Engineer: A loop arginine juts into this site on N-(5'-phosphoribosyl)anthranilate isomerase from Chlorobium luteolum. The target is: MTRIKICGITRMEDARAAALFGADALGFNFSPESPRCVTKDAARTMVCALPPFIEGVGVFVEQDPREIIEICRYCGLSVAQLHGSRYSEEETKLVLEGVRVLKVFRPETDFTPAAVLRFREATGVSAFLFDTYRPGMEGGTGEQMEGSLAERIFSGLPEGCYGVLAGGLNPGNVREAVQSLRPYALDTASGVEESPGIKSHEKMQAFVQAVRAAGER

The starting nanobody is: QLQLVESGGGLVQAGGSLRLSCTASGFAYLMGWFRQGPGKEREFVASIYSDGVFTYYADSVKGRFTISRDNAKNTLYLQMNSLKSEDTAVYYCAATEYDSLYGARGIEAYDYWGKGTRVTVSS

Predicted structure:
Amino acid sequence: MTRIKICGITRMEDARAAALFGADALGFNFSPESPRCVTKDAARTMVCALPPFIEGVGVFVEQDPREIIEICRYCGLSVAQLHGSRYSEEETKLVLEGVRVLKVFRPETDFTPAAVLRFREATGVSAFLFDTYRPGMEGGTGEQMEGSLAERIFSGLPEGCYGVLAGGLNPGNVREAVQSLRPYALDTASGVEESPGIKSHEKMQAFVQAVRAAGER
Amino acid sequence: QLQLVESGGGLVQAGGSLRLSCTASGFAYLMGWFRQGPGKEREFVASIYSDGVFTYYADSVKGRFTISRDNAKNTLYLQMNSLKSEDTAVYYCAATEYDSLYGARGIEAYDYWGKGTRVTVSS
């Protein structure tokens, strides 16, 4: 039921393992500021080797809309994940003309689902990633604010919007996240890594298993 | 909540050196330094991932500043050499426990911030 995206794939063996373990989508990062950055050629090679029904997602922070569309077409990526405040509503509309969009929010404590509705109305985007899950934080108000915020976002999503939960998901915490928030999809990157940009096959397998176990209840 | 405490700021003459430190209350996947000069926006200086290998620098500090970390002590360092008057700023330690996918130089990539330590470079 809940879909699984494993983001920051840099190696063919990691792409193949993620597919084998049951990921629904793989993310490929094109930001030179990331240890997960891949070239267009490397991403194309990995995407072309994927079995059918697995989505290739491009992650963009710096590229302009024309460049995003060109990279996605060249690599065979079906979704552009747009990070940060770099992309205006007008730029987002331009990207959407050439490829489907996954808009990333990193909500502050004052974020409301109304912002999601306004963005959809302005752009036509219906898929949103919320980088808000911060499990295991100690002290202060972060844990309570984070949990309450995620609950408000996912329970208040406008009809026809698809929410992807991200931010610190790992094999040890994902079951609870699925059960409490019931998101359309989950995203994990560092939570299943051995080191930056290098996936742990054991953690990826454990992550997928935990999500499936939560769905079976 | 991750707490960050900077130290090592001070007054130094142009051409001189300083070493900044930032002690974190726990593990951080990505740590970085930002700075804010008088009347300016906070800007990226340098960042380093938990493996100690992936490092990034602002163009204005490349070759003069070196970022490093000691994971056993949860401590981030910034060695600043060949200091210039334009390096005068409050320097902020920043960190996040989980990768935000924003890349290493954006303010949005960091969840936790120190209170800052002042560096003044006199001519």

Analyst: All structures and changes in binding here are predictions, not measurements. Numbering runs sequentially along each chain, without an antibody scheme.

Engineer: Does E97Q/L101D weaken or strengthen the binder's grip?

Analyst: It strengthens the predicted grip, and both mutations are kept. In CDR3, Leu101 lies against target Cys7 and His83. Aspartate instead forms a salt bridge with that arginine, Arg36, and hydrogen bonds with target Asn29 and Ser34. Position 97 makes no lasting contact, so matching this polar pocket is the likelier cause.

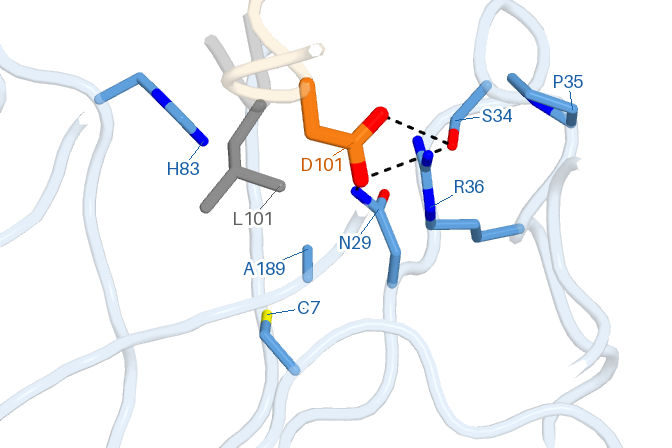
L101D is shown with the old side chain gray, the new orange, and target residues including Asn29, Ser34 and Arg36 blue. The close-ups each come from a single predicted structure, whose polar contacts are dashed; the text follows the consensus of the predictions, so the two can differ.

Engineer: Does T55I/E108R disrupt association?

Analyst: No, predicted association improves, making this the running best. Binder Arg108 keeps a backbone hydrogen bond with target Arg106 and adds a salt bridge to the target's own Glu108, which may outweigh having two arginines close together. Neither residue at binder position 55 engages the target steadily.

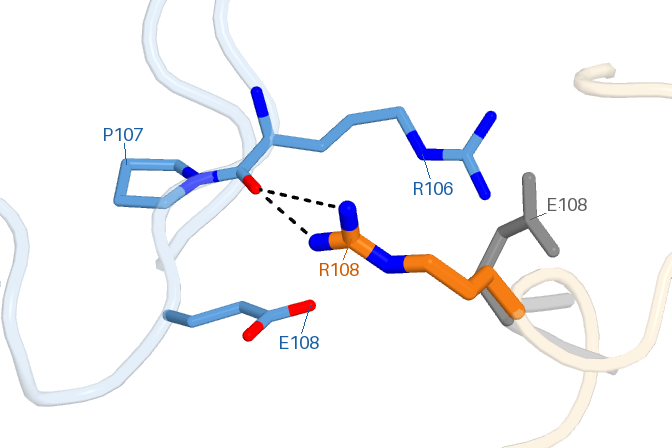
E108R is shown beside target Arg106 and Glu108.

Engineer: With L30I/A109S as the only difference, would binding stay the same?

Analyst: Yes, roughly, as modelled, so neither is kept. Position 30 in CDR1 has no stable partner, and either small side chain at 109 only grazes target Arg106.

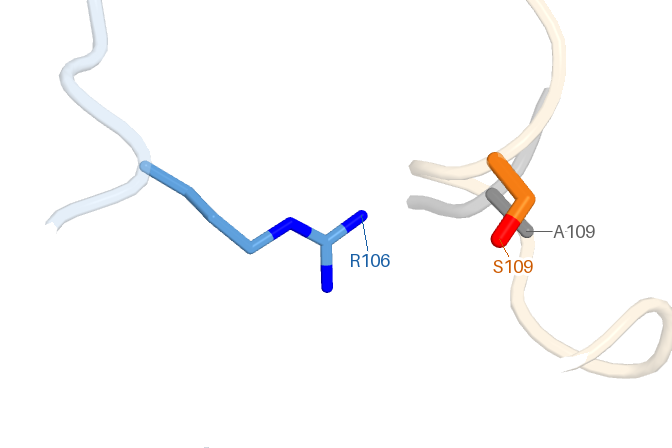
A109S is shown beside target Arg106.

Engineer: Does L30I/D51N/I107A/A109S improve on the running best?

Analyst: No, predicted binding declines sharply. Position 51 in CDR2 still rests on target Pro196, Ser109 gains a hydrogen bond to target Arg106, and binder positions 30 and 107 have no steady contacts. These contacts don't explain the drop.

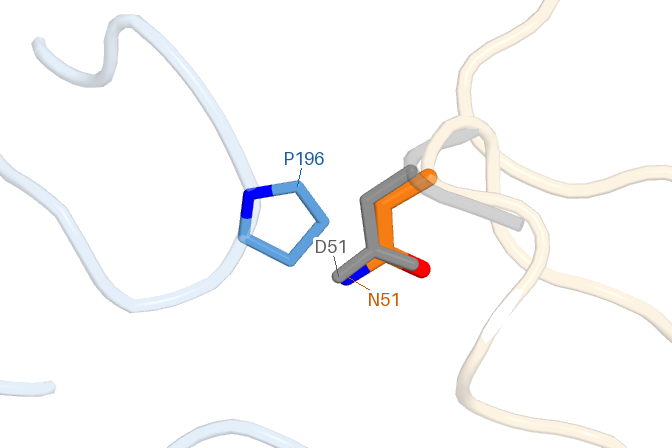
D51N is shown against target Pro196.

Engineer: Does D51N/A109S loosen or tighten the grip?

Analyst: Neither, the computed grip is essentially unchanged, and the running best stands. Asparagine leans on target Pro196 much as the similarly sized aspartate does, while position 109 loses only a glancing touch on target Arg106.

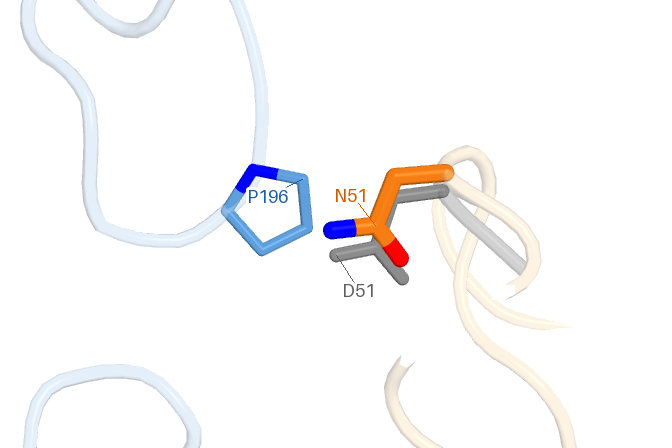
D51N is shown beside target Pro196.

Engineer: Does Y29V/S50I/D99W/S100Q disrupt association?

Analyst: Yes, severely in the prediction, which cannot place the binder reliably. In the running best, Tyr29 hydrogen-bonds to target Glu193, Asp99 pairs with target Arg36, Ser100 bonds to target Asp131, and Ser50 brushes target Pro196. Removing polar partners while adding bulk probably spoils this fit, though no mutation is isolated.

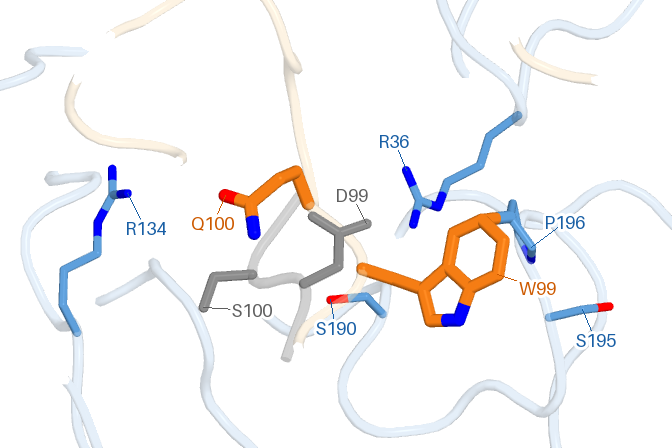
D99W/S100Q is shown near target Arg36, Arg134 and Ser190, with the old binder laid onto the new pose.

Engineer: If only L30I/D51N changed, would binding hold level?

Analyst: No, it is predicted to decrease. Ile30 finds no partner and Asn51 stays on target Pro196. Binder Tyr102 loses contact with target Val104, but the cause is unclear, since each mutation is tolerated alongside A109S.

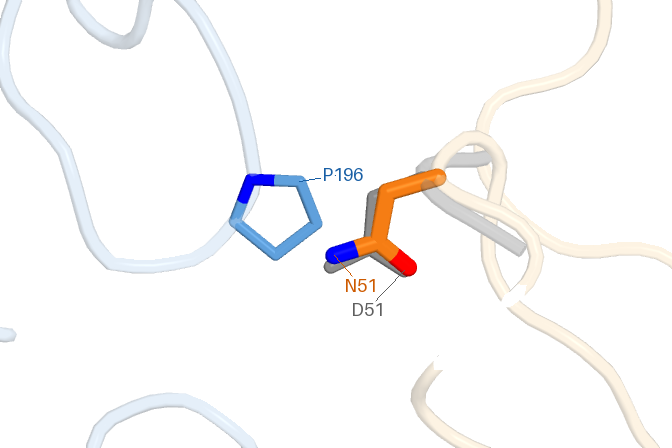
D51N is shown with target Pro196.

Engineer: Does Y49L/Y102T bind better than the running best?

Analyst: No, predicted binding is far worse, with no dependable pose. Tyr49 normally covers target Pro35 and Pro196. Tyr102 nestles among target His83, Val104 and Arg106 and hydrogen-bonds to Asp131. The smaller replacements presumably cannot span those surfaces.

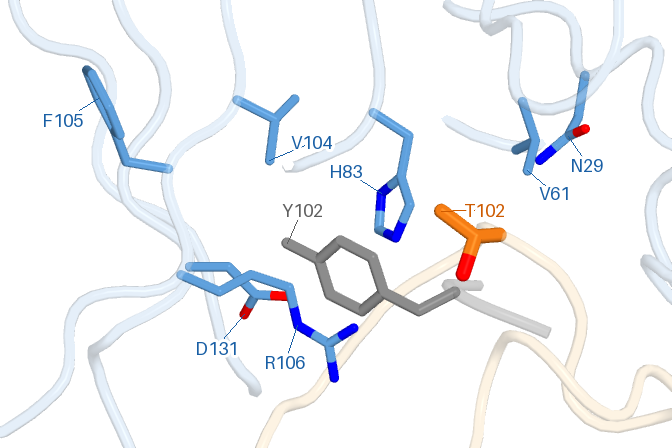
Y102T is shown among target His83, Val104, Arg106 and Asp131.

Engineer: Does D51L/A109D weaken or strengthen the grip?

Analyst: It greatly weakens the modelled grip. Leu51 retains contact with target Pro196, and Asp109 turns a faint touch on target Arg106 into a salt bridge. However, binder Tyr49 leaves Pro196, and binder Tyr98 leaves target Pro135 and Gly168. The lost aromatic packing may cost more than the charge pair returns.

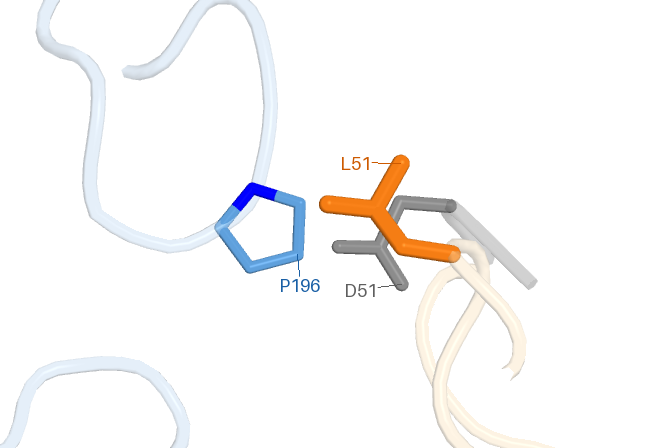
D51L is shown against target Pro196.

Engineer: Does F54H/T96V/Q97E/D101L disrupt association?

Analyst: Yes, predicted association falls steeply. His54 keeps the phenylalanine's contact with target Pro35 and adds Pro196, position 96 stays unengaged, and Glu97 now skims target Pro135. Leu101 still touches target Arg36 but forfeits the salt bridge and hydrogen bonds, plausibly the main loss.

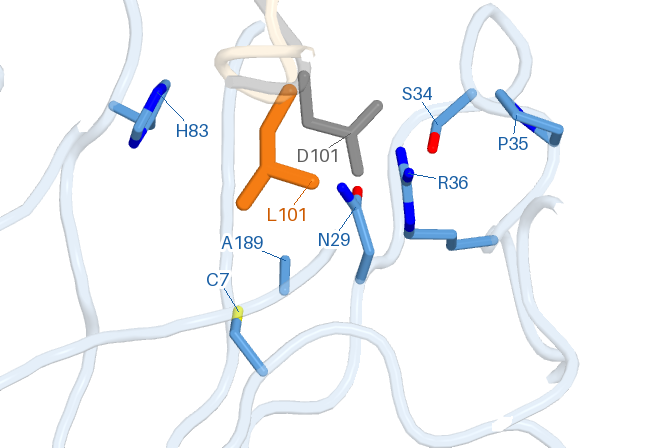
D101L is shown among target Cys7, Asn29, Ser34, Arg36 and His83.

Engineer: Would Y29N/Y56H/S100H/D101Y leave binding the same?

Analyst: No, computed binding drops greatly and the pose shifts. Binder positions 29, 56 and 100 lose hydrogen bonds to target Glu193, the Glu33 backbone and Asp131, respectively. Tyr101 reaches target Asp187 but gives up Arg36. Binder Asp99 also ends up near Asp187, where like charges may repel.

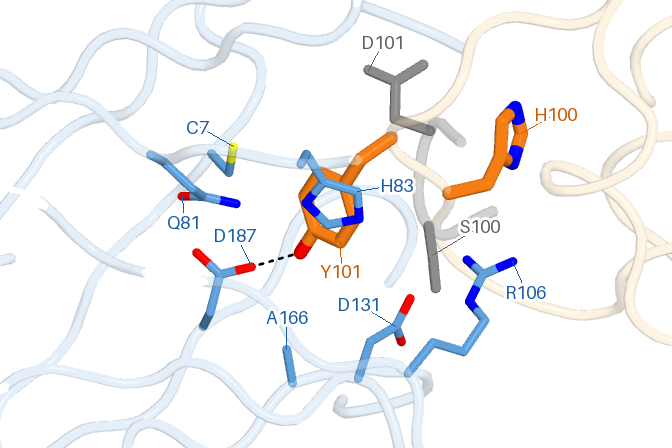
D101Y/S100H is shown near target His83, Arg106, Asp131 and Asp187.

Engineer: Is binding improved with D101Q/D111N?

Analyst: No, it declines heavily in the prediction, and the binder moves. Gln101 still bonds to target Asn29 but loses the salt bridge to Arg36, while Asn111 trades its bridge to target Arg134 for contact with Gly140. Both amides remain polar, suggesting that charge matters at one or both positions.

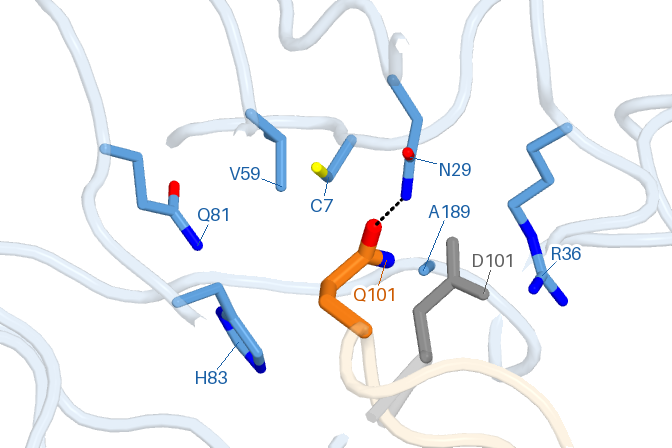
D101Q is shown among target Cys7, Asn29, Arg36 and His83.

Engineer: Is the grip weaker or stronger with D99S/Y102D?

Analyst: Much weaker, as predicted. Ser99 offers target Arg36 a hydrogen bond in place of a salt bridge. Asp102 gains a bridge to target Arg106, but sacrifices most of the tyrosine's packing and puts negative charge beside target Asp131, probably a poor exchange.

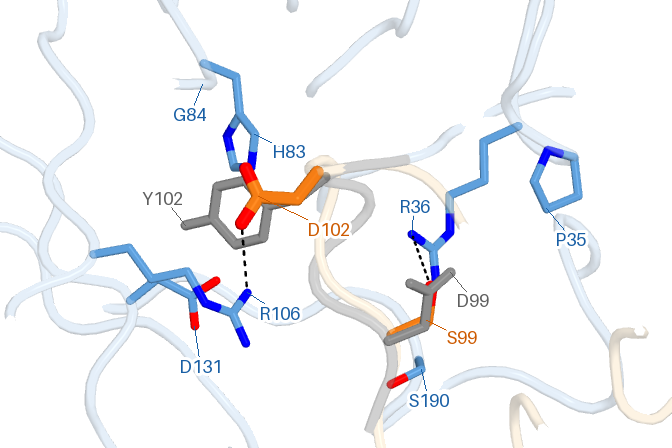
D99S/Y102D is shown near target Arg36, His83, Arg106 and Asp131.

Engineer: Does S50A/D101L/A104V/R108E disrupt association?

Analyst: Yes, modelled association suffers badly and the pose changes. Ala50 loses a light touch on target Pro196, and binder Val104 gains one on target Glu33. The reversions at 101 and 108 probably matter more, removing the salt bridges to target Arg36 and Glu108.

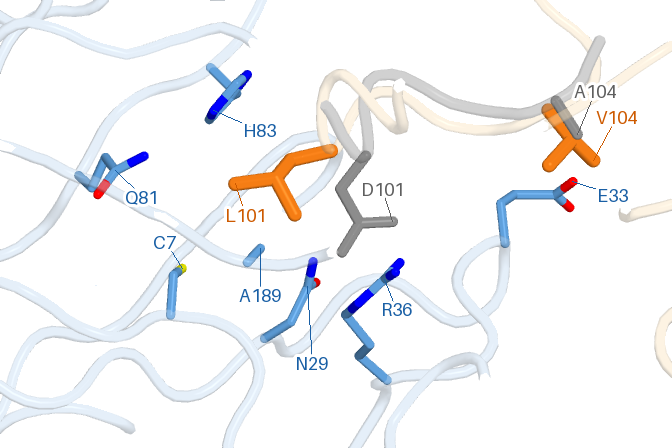
D101L/A104V is shown near target Cys7, Glu33, Arg36 and His83.

Engineer: With L30I/D51N/A104V/A109S as the only difference, would binding remain the same?

Analyst: No, it is predicted to increase slightly, and these mutations are kept. Binder positions 30 and 104 still lack steady partners, Asn51 stays on target Pro196, and Ser109 grazes target Arg106. Binder Tyr98 gains contacts with target Arg134 and Gly167 while losing its bond to Asn170. That also happens with L30I/A109S alone, so the small gain remains unexplained.

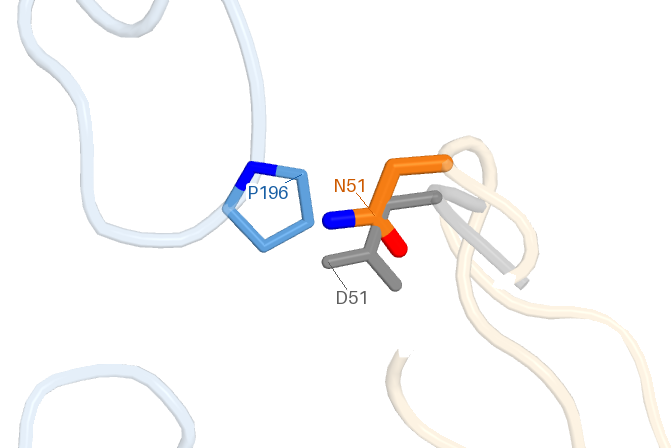
D51N is shown next to target Pro196.

Engineer: Which design is best overall?

Analyst: The one carrying L30I/D51N/T55I/E97Q/L101D/A104V/E108R/A109S. Its predicted binding is far better than the start's, with moderate confidence in the interface. Its sequence is: QLQLVESGGGLVQAGGSLRLSCTASGFAYIMGWFRQGPGKEREFVASIYSNGVFIYYADSVKGRFTISRDNAKNTLYLQMNSLKSEDTAVYYCAATQYDSDYGVRGIRSYDYWGKGTRVTVSS

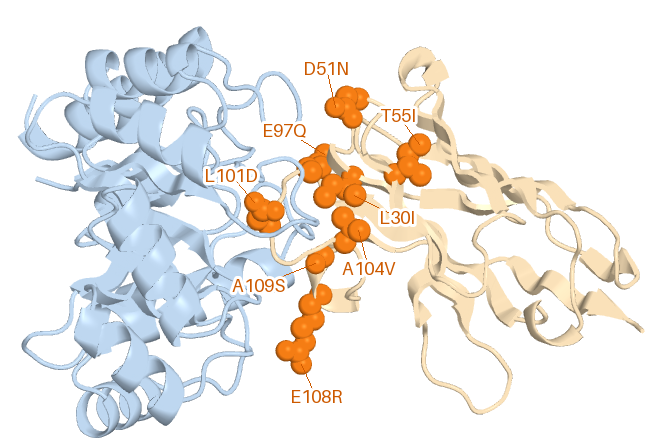
The final complex shows the target pale blue, the binder pale orange, and side chains that differ from the start as orange spheres.

Engineer: What does this target want from a binder?

Analyst: The predictions favor a CDR3 that matches the site's charges: Asp99 and Asp101 at target Arg36, Asp111 at target Arg134, and Arg105 and Arg108 at target Glu33 and Glu108. They also favor a small, polar Ser100 and an aromatic Tyr102, both bonding to target Asp131. Binder rings at 29, 49 and 54 cover the target's Pro35 and Pro196 patch, while Tyr56 meets target Glu33 and Tyr98 lies along target Arg134.

These preferences are inferred from combined mutations. They argue against neutralizing those binder acids, enlarging Ser100, shrinking the interface tyrosines, or buying a salt bridge to target Arg106 at the cost of aromatic packing.